# Nanobody mutations at the interface with ribosomal protein bL21

Target, large ribosomal subunit protein bL21 from Verrucomicrobiae: MYAVVKTGGRQYKVTEGATIEVNRVRGDEGSSLTLDSVLMVNHDGSVKIGAPTLDGATVEAEVIRHTRGPKLVVWKMKRRKGYRNKNGHRQDLSVLKINKINV

Starting nanobody: QVQLQESGGGLVQAGGSLRLSCAASGNIFRILWEGWYRQAPGKERELVAGILDDGEINYADSVKGRFTISRDNAKNTVYLQMNSLKPEDTAVYYCAVLAYESEYTDEVKTYWGQGTQVTVSS

The site lay mainly on the target's strands, combining a stretch from Arg10 to Lys13, flanked by Tyr2 and Val4, with a hydrophobic patch around Met40, Val47 and Ile49. The nanobody's CDR3 paired with the former through backbone hydrogen bonds, while CDR1 Trp33 and CDR2 Leu52 covered the latter. Numbering is sequential along each chain, rather than by an antibody scheme.

All structures and binding effects were computational predictions, with no experimental measurements. Each candidate was compared with the parent, the best design up to that point. Residues belong to the nanobody unless assigned to the target.

## CDR2 and the CDR3 strand

For the Leu52Phe/Glu107Gly candidate, predicted affinity declined sharply. In the parent, Leu52 rested on target Met40 and Val47, while Glu107 lay against target Tyr12 and formed a salt bridge with target Arg10. The candidate could not be placed reliably. Glycine removes that side chain and may loosen the strand, but neither mutation was isolated.

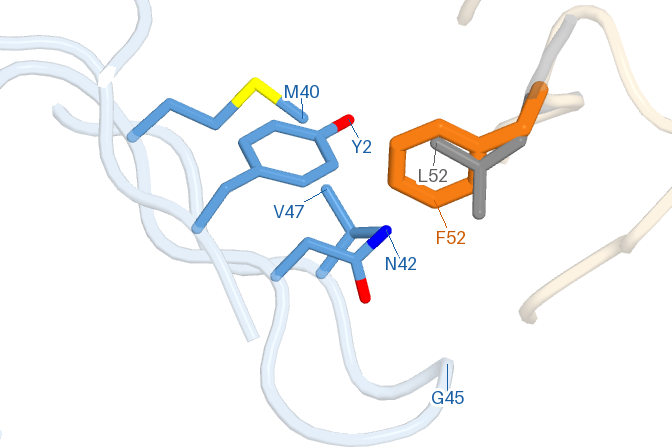
Leu52Phe overlaid on the parent's pose near target Met40 and Val47, with the old side chain gray, the new one orange and target residues blue. Here and below, any dashes link polar atoms that lie close in one sampled model; the description keeps to bonds found in a majority of the models.

Upon Glu56Asn, the complex was predicted to form more readily, and this candidate became the parent. Both side chains only grazed target Gly45, so contacts did not explain the gain. Removing a negative charge near target Asp44 may have helped.

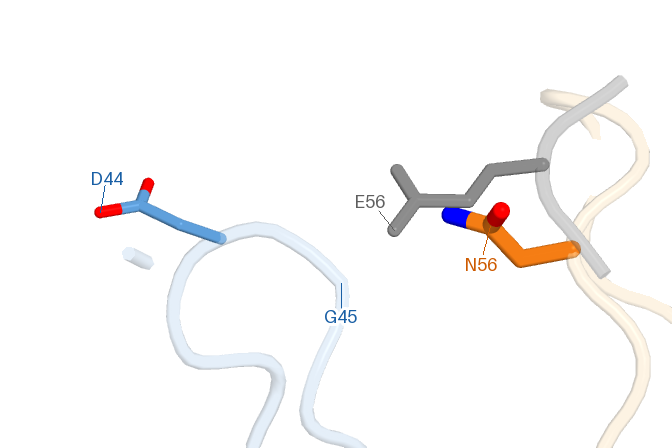
Glu56Asn beside target Asp44 and Gly45.

The Asn56Leu/Val108Gln candidate had far lower predicted affinity than the parent and yielded no dependable pose. Asn56 had been peripheral, whereas Val108 had paired with the backbone of target Gln11 and packed against target Gln11 and Tyr12. A longer, polar side chain there was a plausible but unisolated cause.

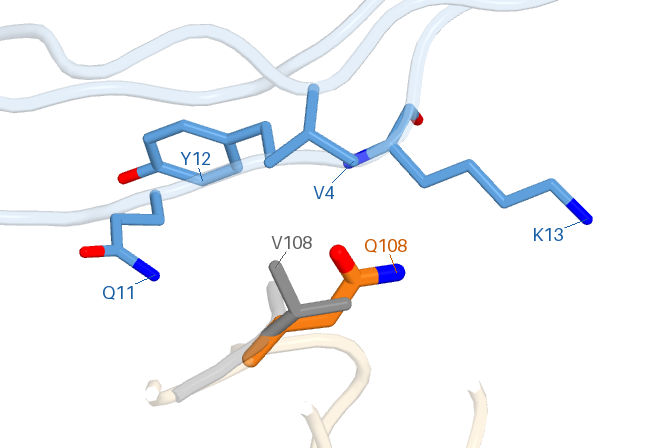
Val108Gln overlaid on the parent's pose, with target Val4, Gln11, Tyr12 and Lys13.

Versus the parent, Thr110Ile was predicted to bind worse. Replacing the hydroxyl exchanged a hydrogen bond to target Gln11 for packing on target Leu39. Framework Tyr37 also lost its contacts with target Gly50 and Ala51, and Leu32 left target Tyr2. New packing by Trp33 and Tyr37 on the hydrophobic patch apparently did not compensate.

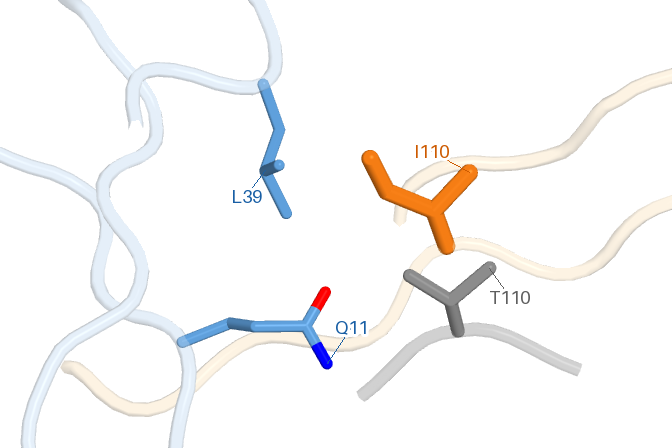
Thr110Ile with target Gln11 and Leu39.

The combination Leu52Phe/Leu98Tyr was computed to be unfavorable for binding. Phe52 kept the leucine's contacts and added target Asn42, while position 98 in CDR3 shifted from target Val4 to Leu39 and Met40. The two rings reached more of the target without benefit, possibly through crowding.

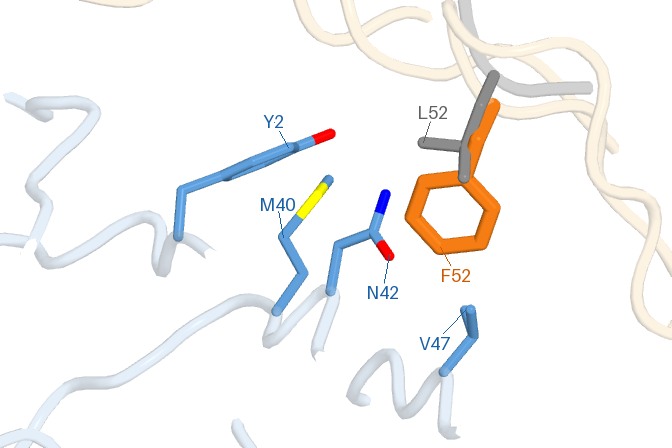
Leu52Phe with target Tyr2, Met40, Asn42 and Val47.

Once Asn58Trp and Glu107Met were in the sequence, expected affinity was lower. In CDR2, Trp58 only brushed target Val47, against which asparagine had packed. Met107 still lay along target Arg10 and Tyr12 but could not form the salt bridge. Tyr37 and Leu98 also lost target contacts, and either mutation could have been responsible.

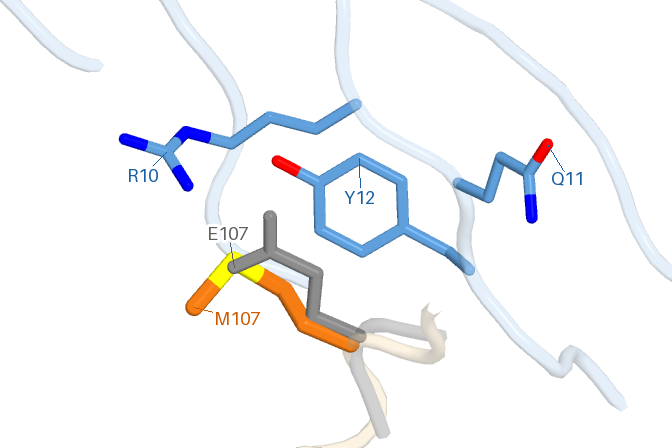
Glu107Met with target Arg10, Gln11 and Tyr12.

For the Leu98Ile/Asp106Asn candidate, predicted affinity improved, and both mutations were carried forward. Ile98 gave up the packing on target Val4 and had no persistent partner. Asn106 preserved the backbone pairing with target Lys13, which needs no side-chain charge. Trp33 gained packing on target Met40, but the benefit could not be assigned to either mutation.

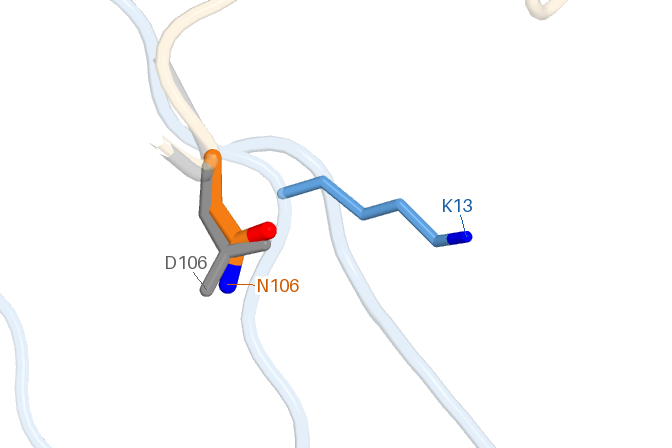
Asp106Asn beside target Lys13.

## Contacts around target Lys13, Gln11 and Met40

Upon Asn56Asp and Tyr100Gln, the modelled complex formed much less readily. Asp56 still skimmed target Gly45 but restored a negative charge there. Gln100 lost both the hydrogen bond and the packing that tyrosine had made with target Lys13, and the positive CDR1 residue Arg30 now lay near that lysine. Either mutation may have contributed.

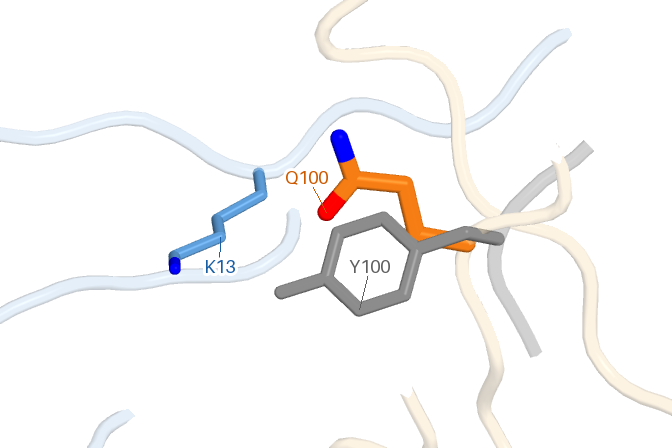
Tyr100Gln beside target Lys13.

The Thr110Asp candidate had lower predicted affinity than the parent. Aspartate made only marginal contact with target Gln11, losing threonine's hydrogen bond, and a new bond from Asn106 to the backbone of target Lys13 did not offset this. Polarity alone appeared insufficient at position 110.

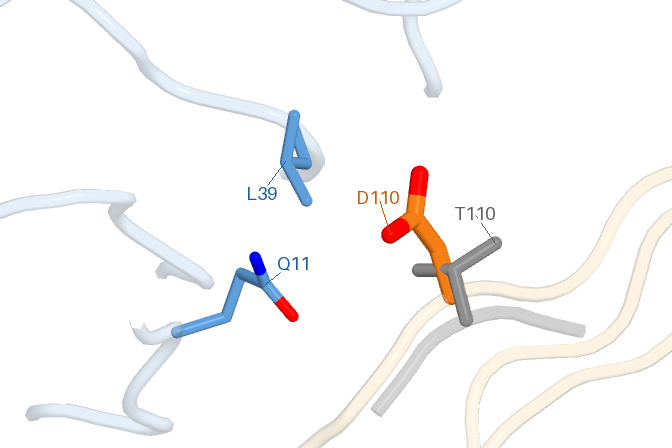
Thr110Asp with target Gln11 and Leu39.

Versus the parent, Trp33Lys/Thr110Gln was predicted to bind far worse. Lys33 still reached target Met40 and Ile49, but placed a flexible, charged chain where a broad ring had covered hydrophobic surface. Gln110 lost the hydrogen bond to target Gln11. Both changes were plausible liabilities.

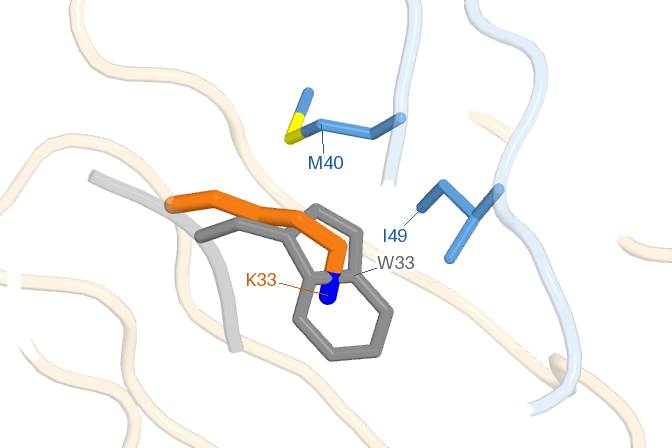
Trp33Lys with target Met40 and Ile49.

Leu52Ala was computed to be neutral for binding and was not adopted. Alanine gave up leucine's packing on target Met40 and Val47. Meanwhile, Asp53 and Asp54 gained hydrogen bonds to target Tyr2 and Asn42, respectively, and Asn56 settled against target Gly45. The smaller residue seemingly let CDR2 trade hydrophobic contact for polar contact.

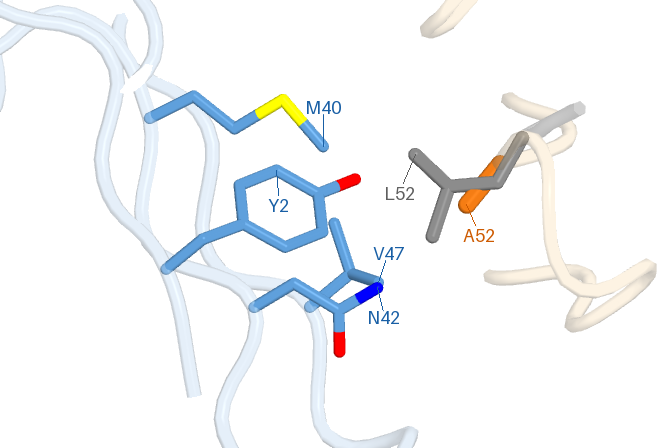
Leu52Ala with target Tyr2, Met40, Asn42 and Val47.

Once Val108Ile was in the sequence, expected affinity was much lower. Isoleucine kept valine's backbone pairing and packing and additionally reached target Val4 and Lys13, while Leu32 lost contact with that lysine. One extra carbon may have overfilled a tight space.

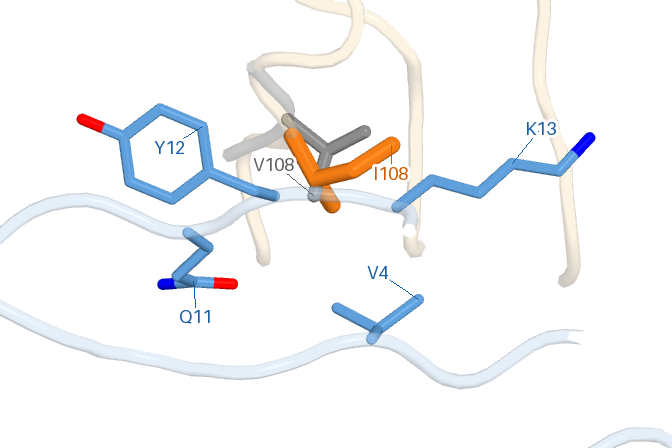
Val108Ile with target Val4, Gln11, Tyr12 and Lys13.

## The CDR2 edge and CDR3 side chains

For the Leu52Ala/Glu101Val candidate, predicted affinity improved, making it the new parent. Ala52 again touched the patch only lightly, the Asp53 and Asp54 hydrogen bonds reappeared, and Arg30 approached target Lys13. Since Leu52Ala alone had been neutral, the gain pointed to Glu101Val, by itself or in combination. Neither residue at 101 had a stable target contact, leaving the mechanism unexplained.

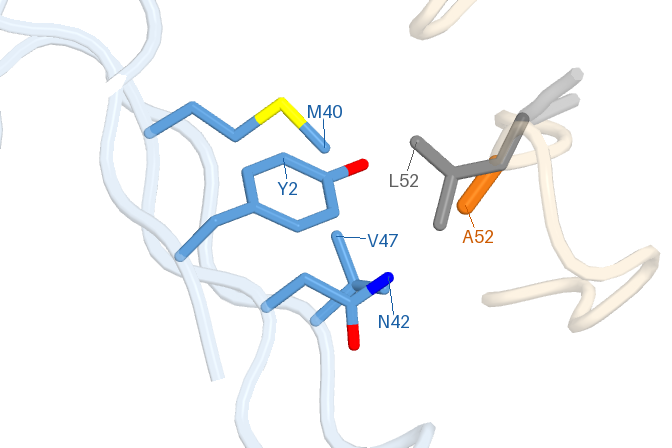
Leu52Ala with target Tyr2, Met40, Asn42 and Val47.

Upon Tyr100Phe, the complex was predicted to form about as readily, and the parent was retained. Phenylalanine lost the hydrogen bond to target Lys13 but still packed against it. This suggested that the ring, which can lie along a lysine's aliphatic chain, mattered more than the hydroxyl.

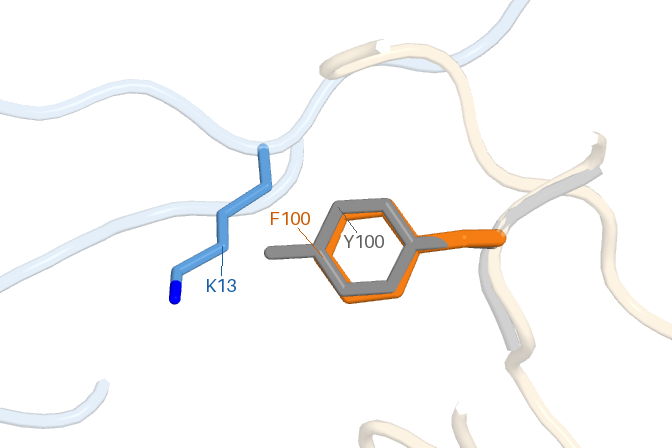
Tyr100Phe beside target Lys13.

Val108Ile, introduced into this parent, gave far lower predicted affinity. Valine by now packed on target Val4 as well as Gln11 and Tyr12. Isoleucine added target Lys13, again at the expense of Leu32, and Glu107 lost its packing on target Tyr12. The repetition supported a size limit at position 108.

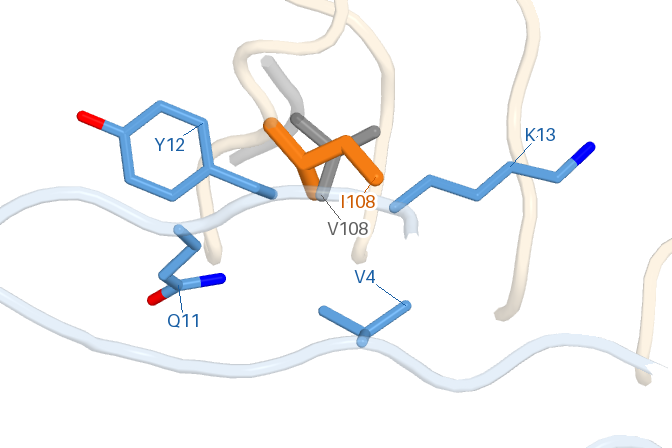
Val108Ile with target Val4, Gln11, Tyr12 and Lys13.

Versus the parent, Asp53Met/Val108Ser was predicted to bind worse. Met53 lost aspartate's hydrogen bond and packing with target Tyr2. Ser108 kept the backbone pairing and added a hydrogen bond to target Gln11, but surrendered valine's packing. The costs of these two losses could not be separated.

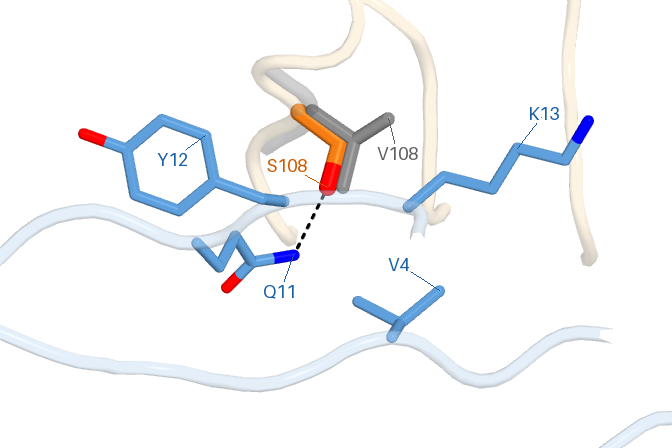
Val108Ser with target Val4, Gln11, Tyr12 and Lys13.

The computed effect of Thr110Asn on binding was unfavorable. Asparagine lost the hydrogen bond to target Gln11, only grazing that residue and target Leu39. As a neutral replacement also fell short, the position seemed to depend on threonine's shape and hydroxyl placement.

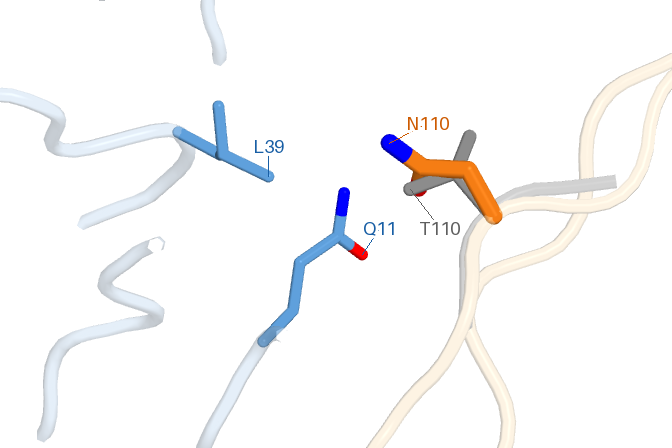
Thr110Asn with target Gln11 and Leu39.

Once Tyr100Arg was in the sequence, expected affinity was lower. Arginine kept neither of tyrosine's interactions with target Lys13, consistent with loss of the ring and perhaps charge repulsion. Arg30 moved away from that lysine and Asn106 and Val108 gained contacts with it, without making up the deficit.

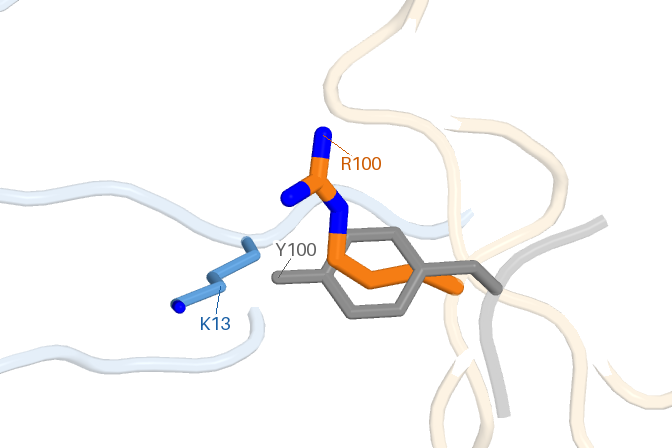
Tyr100Arg beside target Lys13.

For the Tyr100Gln/Val108Pro candidate, predicted affinity declined steeply. Gln100 scarcely reached target Lys13, which tyrosine had engaged directly. Pro108 packed on target Val4, Tyr12 and Lys13 and kept a hydrogen bond to target Gln11, but the backbone-to-backbone pairing was lost, as might be expected of a residue lacking an amide hydrogen. Glu107 also left target Arg10. The two mutations' contributions were unresolved.

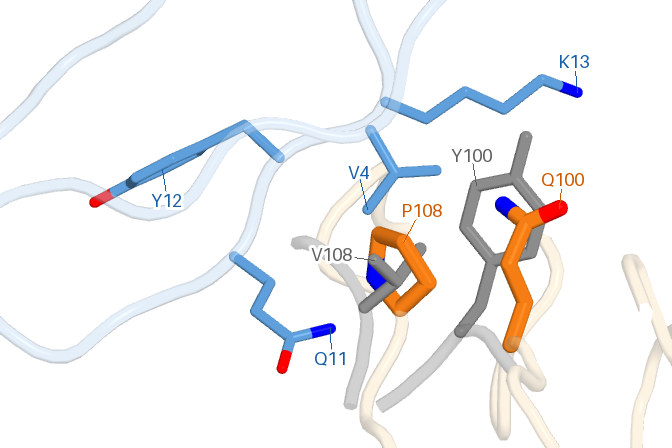
Val108Pro and Tyr100Gln with target Val4, Gln11, Tyr12 and Lys13.

## The interface as a whole

The best design carried Leu52Ala, Glu56Asn, Leu98Ile, Glu101Val and Asp106Asn. It was predicted to bind far better than the starting nanobody, and its interface was modelled with confidence.

Final nanobody: QVQLQESGGGLVQAGGSLRLSCAASGNIFRILWEGWYRQAPGKERELVAGIADDGNINYADSVKGRFTISRDNAKNTVYLQMNSLKPEDTAVYYCAVIAYVSEYTNEVKTYWGQGTQVTVSS

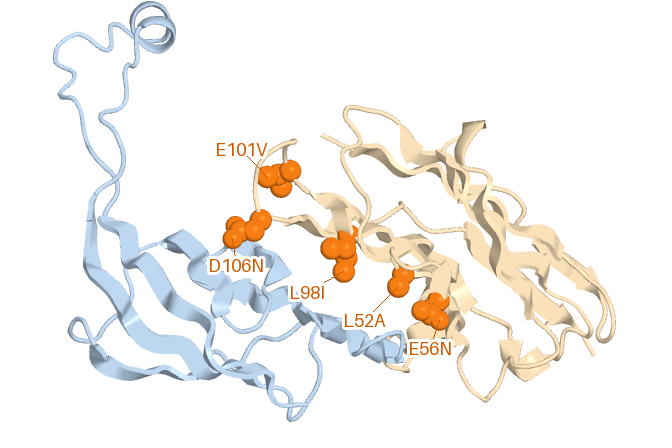
The final complex, with the target pale blue, the nanobody pale orange and side chains that differ from the start shown as orange spheres.

The predictions favored a CDR3 strand paired through positions 106 and 108 with target Lys13 and Gln11, with closely fitted side chains around it: valine at 108, threonine at 110 to hydrogen-bond with target Gln11, and an aromatic ring at 100 against target Lys13. Glu107 packed on target Arg10 and Tyr12, and Leu32 on target Tyr2 and Lys13. Trp33, Tyr37 and Leu47 covered the target's hydrophobic patch and adjoining loop. Support for Glu107 and Trp33 came only from contacts and double mutants.

In CDR2, alanine at 52 was compatible with hydrogen bonds from Asp53 and Asp54 to target Tyr2 and Asn42, and neutral asparagine was preferred to glutamate at 56. Every predicted gain involved removing an acidic residue that formed no salt bridge, although only Glu56Asn was examined alone. The predictions argued against added bulk at 108, replacing Thr110 and removing the ring at 100. Extra contacts did not help when they came at the expense of these well-fitted interactions.